Designing a minibinder against a DUF960 family protein

The target is a DUF960 family protein from Brochothrix thermosphacta, or possibly one domain of it.

Target sequence: MIDKYVTRVAHTEIPFVLQQLIWRLYERGYPETKKQDYLQVFIINREEGYTKITMKQERPMEKQVIPINQLFDFNGSVWLIKENEYIVMMLPSDY

Starting binder: VFDEEVEYELKALQLMQLVGGSVTVEYPNDDIAKVTAHPLISLEEVVEIVKKYPDASDEELQKLIKEYREKKAQ

This is the structural model for those sequences.
């Protein structure tokens, strides 16, 4: 299996359950295609009473919005960057 | 509006964190952590327990998960 890493800042700032959910959404993929780009962007927005997760990639261009029936103590972007044998979860500031 | 399967998976992830679930986080250095899954009980198995007992409290679900792991290990 491919090794999964998270930066120290991302691990500290992203609630652990949300980190795990992001991994599950990555594994679930997009409804239109299973082809995944090396960069996955997850935009986490706190809405009124729920969380909106926007998952997107550039090549092929795909986007999905996943509303979550709870709030997380995090608001911002999370990147998954795939290398040959690793995937790293990070904040944009880690790049 | 809300995806039922995603909501079940989220509940299962929360319970796994409470009972010492199937994921280990290791720190090979100060800048990065490695996430490793363990085979004792899968997320899918916890999701099935959550679906089977819709009226159970979080405490009851944790107990059921622990009992399931013990039975499986026999």
């Amino acid at each position: 299996m491919i090794d999964k890493y998270v930066t120290r800042v991302a691990h500290t700032e992203i609630p652990f359950v949300l980190q795990q959910l992001i991994w599950r959404l990555y594994e679930r993929g997009y409804p239109e295609t299973k082809k995944q780009d090396y960069l996955q962007v997850f935009i986490i927005n706190r809405e009124e009473g729920y969380t909106k997760i926007t998952m997107k990639q550039e090549r092929p261009m795909e986007k999905q919005v996943i509303p979550i029936n709870q709030l997380f103590d995090f608001n911002g972007s999370v990147w998954l960057i795939k290398e040959n044998e690793y995937i790293v979860m990070m904040l944009p500031s880690d790049y | 509006v809300f995806d039922e399967e995603v909501e079940y998976e989220l509940k299962a992830l929360q319970l796994m964190q409470l009972v010492g679930g199937s994921v280990t986080v290791e720190y090979p250095n100060d800048d990065i952590a490695k996430v490793t899954a363990h085979p004792l009980i899968s997320l899918e198995e916890v999701v099935e327990i959550v679906k089977k007992y819709p009226d159970a409290s979080d405490e009851e679900l944790q107990k059921l998960i622990k009992e399931y792991r013990e039975k499986k290990a026999q």

Every structure and outcome here is computed by structure prediction, and no binding has been measured.

1. What happens when the binder takes on two more acids, N29->D and S57->D? N29, in its first strand, grazes target R8, while S57 sits in a loop with no lasting target contact. The mutant ranks about level with the starting design, which remains the parent sequence. Neither aspartate engages the target, so the added charge probably has little to act on.

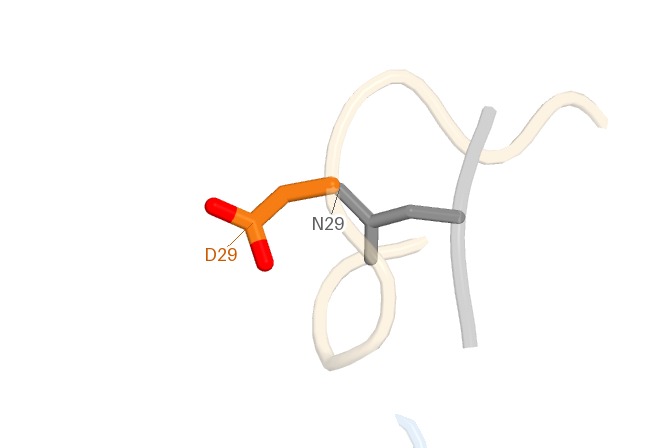
N29->D, with no target residue near enough to draw; in the close-ups, old side chains are gray, new ones orange and target residues blue. Dashes in these pictures mark polar contacts in a single prediction; only those that persist from model to model count as bonds in the text.

2. How does the binder respond to L10->F with I32->V? L10, in the first helix, rests against target Q70 and F72, and I32, in the second strand, against target Y5 and V88. Predicted affinity decreases. F10 adds target V17 and I68 to its contacts and V32 trades V88 for T7, but binder Q14 loses V17. The ring may crowd its neighbor, though either substitution could be responsible.

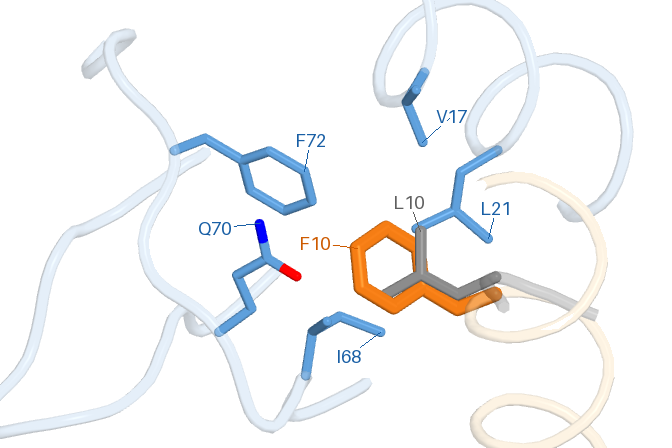
L10->F among target V17, L21, I68, Q70 and F72.

3. What about E7->D together with N29->D? Binder E7, in the first helix, lies against target N69 and hydrogen-bonds to its backbone, while N29 only brushes target R8. The mutant ranks lower. D7 hardly reaches N69, and D29 has no partner. Since N29->D was tolerated in the first mutant, the likelier cause is that aspartate is one carbon too short to make glutamate's hydrogen bond.

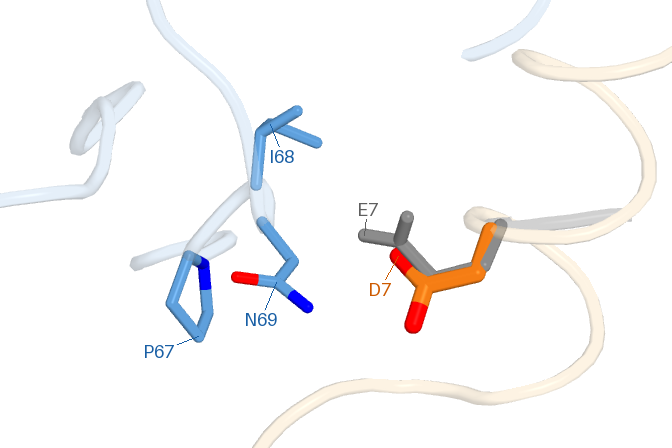
E7->D beside target P67, I68 and N69.

4. Does D31->Q make a difference? This binder loop residue forms a main-chain hydrogen bond with the backbone of target R8. The modelled interface is essentially unchanged, and the parent sequence stays. Q31 makes the same bond, as one might expect of a contact that does not use the side chain.

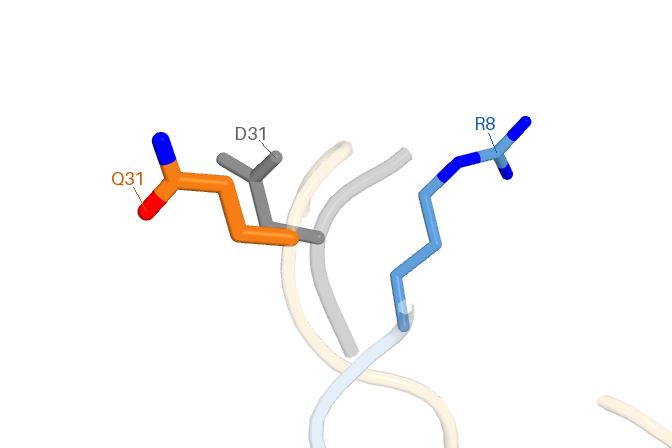
D31->Q next to target R8.

5. How do L13->F and D30->N fare? Binder L13 projects from the first helix onto target Q20 and L21, and loop residue D30 has a backbone hydrogen bond to target R8. The pair is computed to be unfavorable. N30 preserves that bond, whereas F13 gives up L21 and leans on Q20 and R24. A flat ring may fit this helical surface less well than leucine, although the lost charge at position 30 could also matter.

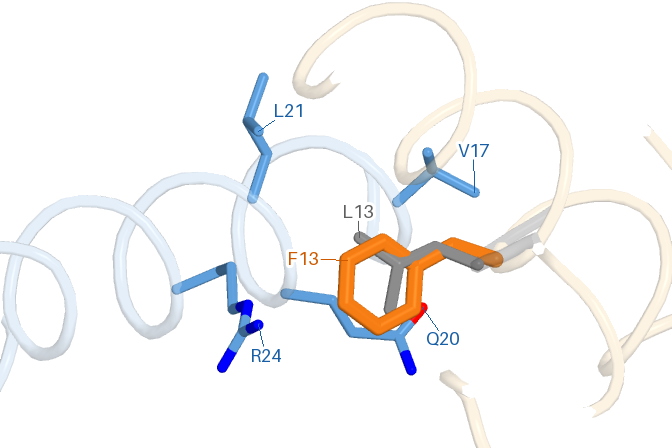
L13->F with target V17, Q20, L21 and R24.

6. What follows from E7->L and E44->D? Binder E7 bonds to the backbone of target N69, and E44, in the second helix, forms a salt bridge with target R24. The modelled interface deteriorates. L7 touches target I68 and N69, but its side chain cannot hydrogen-bond, and the shorter D44 falls out of contact. Two polar interactions vanish together, and either loss could account for the result.

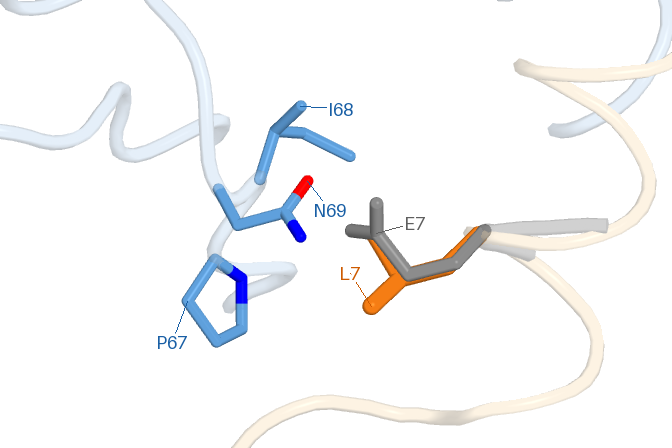
E7->L near target P67, I68 and N69.

7. What do A33->G and A37->D do in the binder's second strand? A33 pairs with target V6 through the backbone, and A37 has no stable contact. Predicted affinity increases, and this mutant becomes the parent sequence. G33 keeps the backbone bond, and D37 finds no partner. Nearby, binder V25 now meets target V6 and binder V35 meets Y5 and V6, although binder K34 loses its salt bridge to target D3. Removing a methyl group may let the strands settle closer, but neither substitution is tested alone.

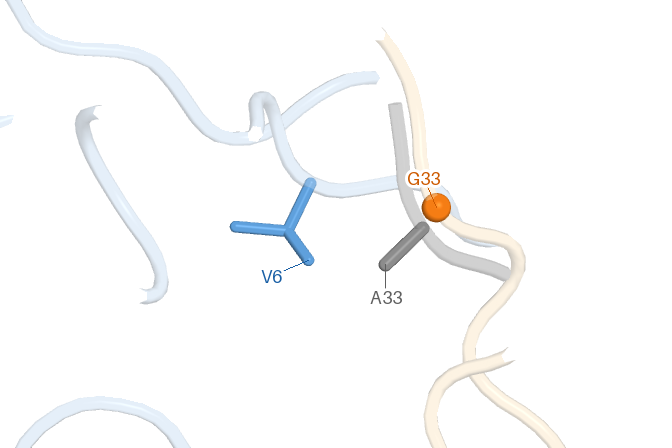
A33->G opposite target V6.

8. What is the effect of F2->M with I32->A? F2, near the binder's N terminus, nestles among target Y50, P67, I68 and N69, while I32 currently covers target Y5 and T7. This mutant ranks below the parent sequence. M2 makes no lasting contact, and A32 retains only Y5. Both substitutions give up nonpolar packing, and the flexible methionine seems a poor stand-in for an aromatic ring.

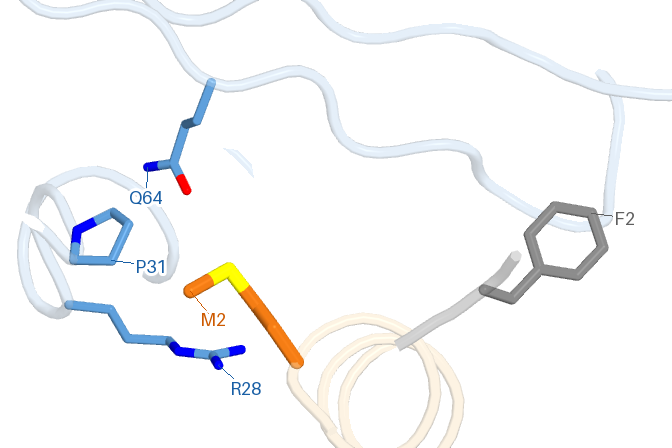
F2->M, with the old binder laid onto the new pose and target R28, P31 and Q64 drawn.

9. What does E7->R do by itself? The binder's glutamate is still hydrogen-bonded to the backbone of target N69. The substitution is computed to be unfavorable. R7 makes no steady contact, and the rest of the interface holds, so this mutant isolates position 7. A carboxylate can accept a hydrogen bond from a backbone NH and arginine's side chain cannot, which plausibly explains why this site prefers glutamate to aspartate, leucine and arginine alike: it needs both reach and an acceptor.

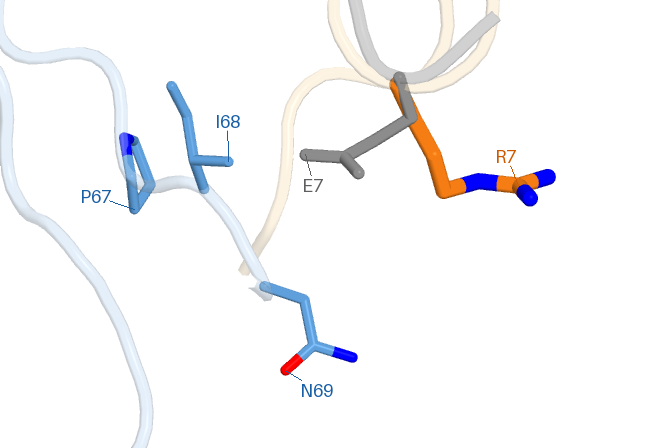
E7->R alongside target P67, I68 and N69.

10. How does the design take L10->M and Y27->I? Binder L10 contacts target Q70 and F72, and Y27, in the first strand, lies against target R8 and H11. Predicted affinity decreases sharply. M10 spreads over target V17, L21, I68 and F72 but leaves Q70, while I27 keeps both of tyrosine's partners. Binder V25 also loses target V6. These shifts do not readily explain so large a drop, and the two substitutions cannot be separated.

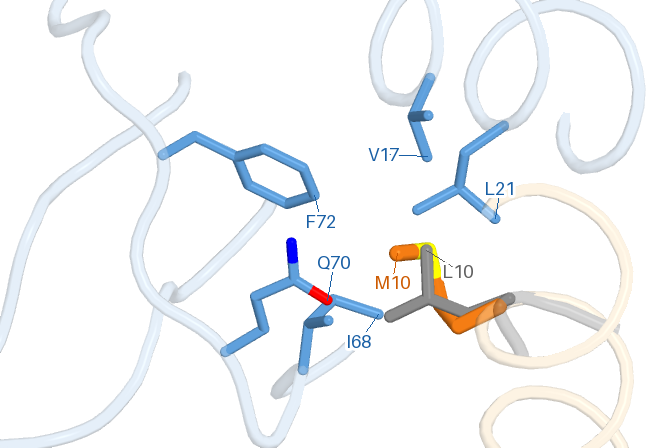
L10->M surrounded by target V17, L21, I68, Q70 and F72.

11. What comes of two aromatic substitutions, E9->W and D31->Y? Binder E9, in the first helix, forms a salt bridge with target R24, and D31 pairs with the backbone of target R8. The ranking hardly moves, so neither is kept. W9 lies across target R24, L25 and R28, while Y31 keeps the backbone pairing and adds a hydrogen bond to the main chain of target D94. These gains may simply offset the missing salt bridge and the loss of contact between binder L10 and target F72.

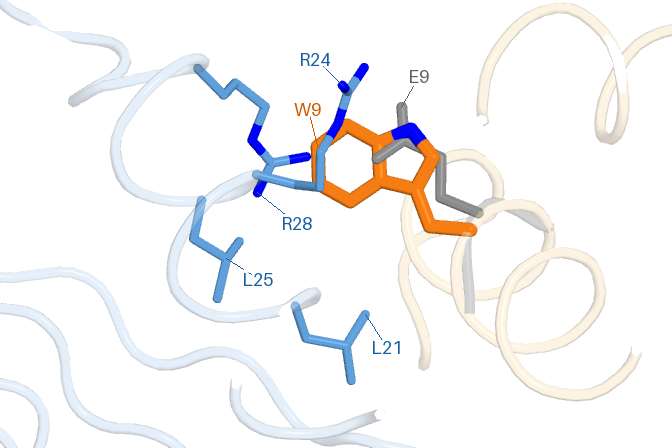
E9->W with target L21, R24, L25 and R28.

12. What happens to the first helix with Q14->M and Q17->N? Both binder glutamines touch target V17, and Q14 also hydrogen-bonds to target Q70. The modelled interface improves, and both substitutions enter the parent sequence. M14 lies against V17 and Q70, while N17 contacts target F16 and hydrogen-bonds to target Q20. The pair seems to match the local chemistry better, placing a nonpolar chain by the valine and a short amide by the glutamine, though their separate shares are unknown.

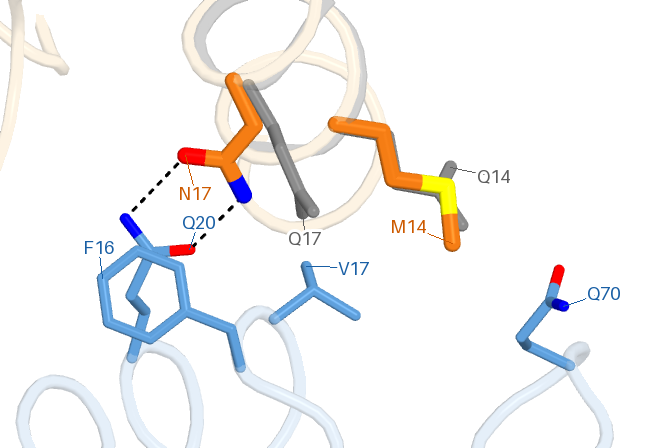
Q14->M and Q17->N with target F16, V17, Q20 and Q70.

13. Where do L13->G and G33->L lead? Binder L13 covers target Q20 and L21, and G33 is backbone-paired with target V6. The mutant ranks far lower. G13 touches nothing, while L33 keeps the pairing and presses against target V6, R8 and H11. The binder shifts: its F2 leaves target I68 and N69, and its D3 loses a salt bridge to target R28. Glycine probably empties a packing site and loosens the helix, and leucine may act as a wedge between the strands.

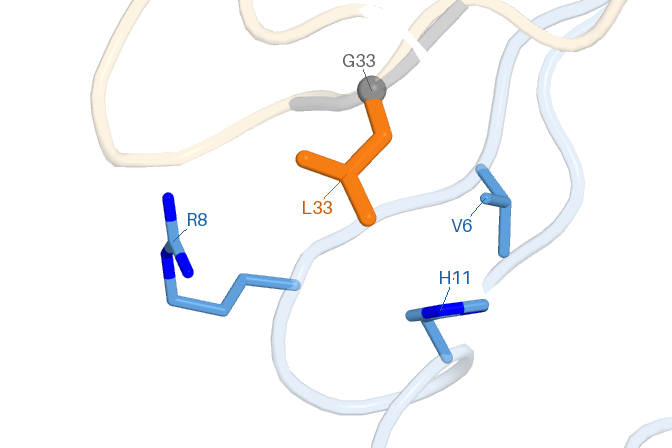
G33->L against target V6, R8 and H11.

14. What is the result of E7->I with N17->L? Binder E7 bonds to the backbone of target N69, while N17 touches target F16 and bonds to Q20. The modelled interface deteriorates severely. I7 is out of contact, L17 sits against target V17 and Q20 without a hydrogen bond, and binder M14 loses target Q70. Nonpolar side chains apparently cannot make up for the two polar links, and the known sensitivity of position 7 leaves the cost of N17->L uncertain.

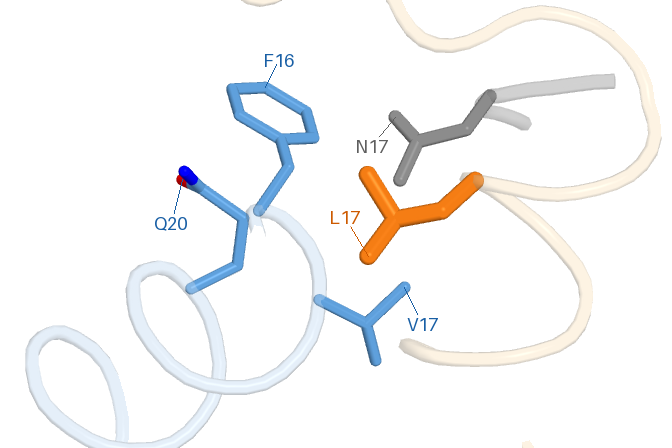
N17->L beside target F16, V17 and Q20.

15. Do the conservative substitutions D30->E and I32->L matter? Binder D30 has a backbone hydrogen bond to target R8, and I32 now rests on target Y5 and V88. Predicted affinity stays about the same, and the parent sequence is retained. E30 keeps the bond, L32 covers Y5 and T7, and binder D37 picks up a salt bridge to target K4. Similar side chains seem able to do much the same jobs here.

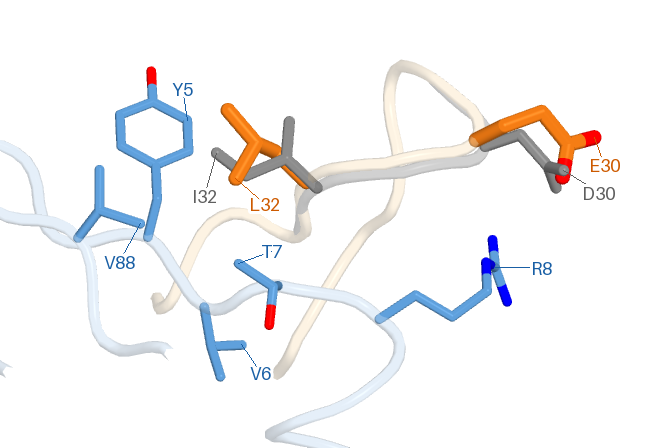
I32->L and D30->E with target Y5, V6, T7, R8 and V88.

16. And K71->R? This lysine, in the binder's third helix, has no lasting contact with the target. The substitution is computed to be neutral and is not carried forward. R71 also stays clear of the target, so exchanging one positive charge for another presumably changes little.

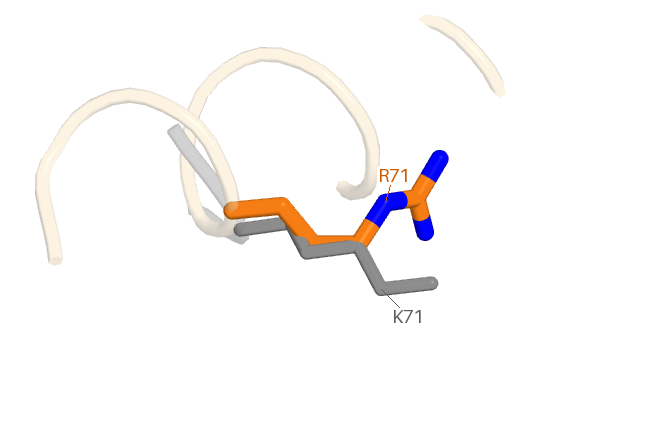
K71->R, with no target residue close enough to be drawn.

17. How do E9->Y and M14->G play out? Binder E9 pairs with the charge of target R24, and M14 rests on target V17 and Q70. The combination is computed to be strongly unfavorable. Y9 lies against target L21 and R24, G14 contacts nothing, and binder L10 loses Q70. Because a mutant carrying tryptophan at position 9 held its rank, suspicion falls mainly on the glycine, which removes packing and tends to destabilize helices.

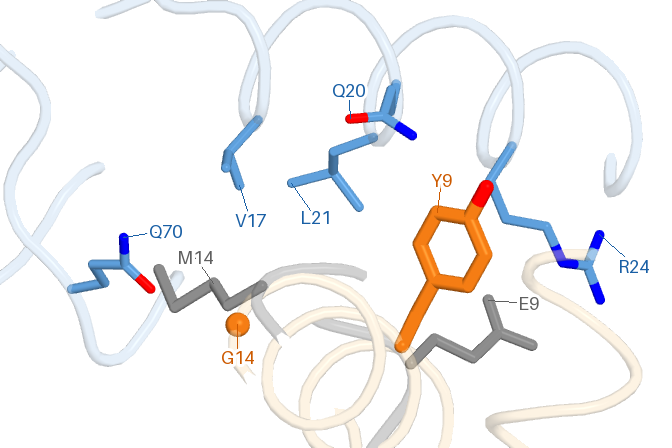
E9->Y and M14->G with target V17, Q20, L21, R24 and Q70.

18. What does P28->V do in the binder's first strand? The proline has no stable contact with the target. The mutant ranks higher and becomes the parent sequence. V28 only skims target Y5, so direct contact explains little. Valine suits strands and restores the backbone NH that proline lacks, which may steady the part of the binder that presents Y27 and the following loop to target R8.

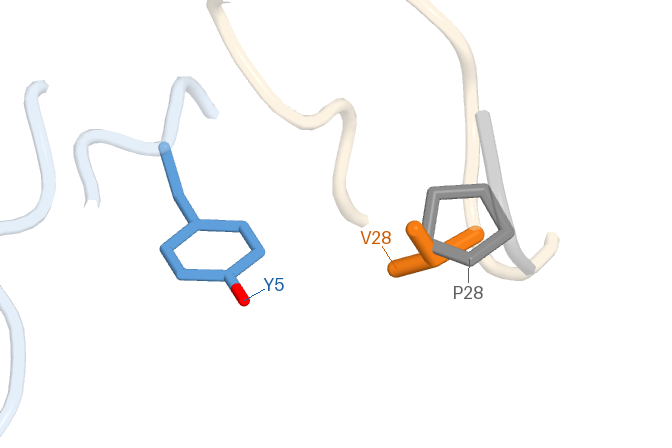
P28->V near target Y5.

This last mutant is the best design overall. It carries Q14->M, Q17->N, P28->V, A33->G and A37->D, and it ranks far above the starting binder, with a confidently predicted interface.

Final binder: VFDEEVEYELKALMLMNLVGGSVTVEYVNDDIGKVTDHPLISLEEVVEIVKKYPDASDEELQKLIKEYREKKAQ

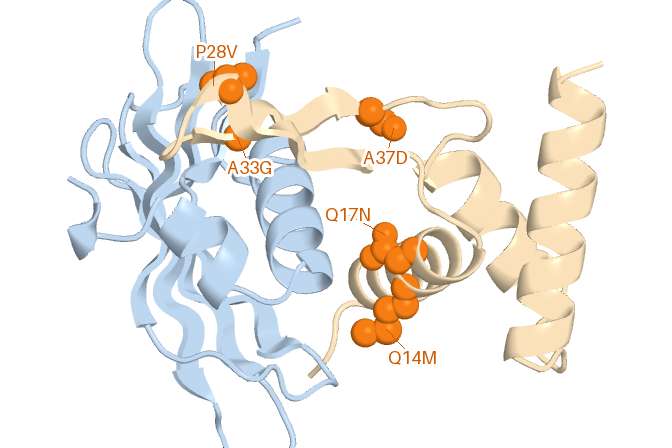
The final complex, with the target pale blue, the binder pale orange and the side chains that differ from the start as orange spheres.

The predictions favor a binder that holds this target with both a helix and a strand. On the helix side, they favor an aromatic F2 against target Y50 and P67 to N69, and glutamate at position 7, the best-supported preference, to reach the backbone of N69. Leucines at 10 and 13 and methionine at 14 cover target V17, Q20, L21, Q70 and F72, while N17 offers Q20 a hydrogen bond. Binder acids D3 and E9 meet target R28 and R24, although E9 appears replaceable.

On the strand side, binder positions 31, 33 and 35 pair with the backbone of target R8, V6 and K4. The favored arrangement has glycine at 33, a sizeable aliphatic residue at 32, nonpolar V25 and V35 against target V6, tyrosine at 27 and valine in place of proline at 28. Position 31 tolerates varied side chains. The predictions argue against replacing E7 and, less directly because those substitutions came in pairs, against losing the ring at 2, glycine at 13 or 14, phenylalanine at 10 or 13, methionine at 10 and bulk at 33.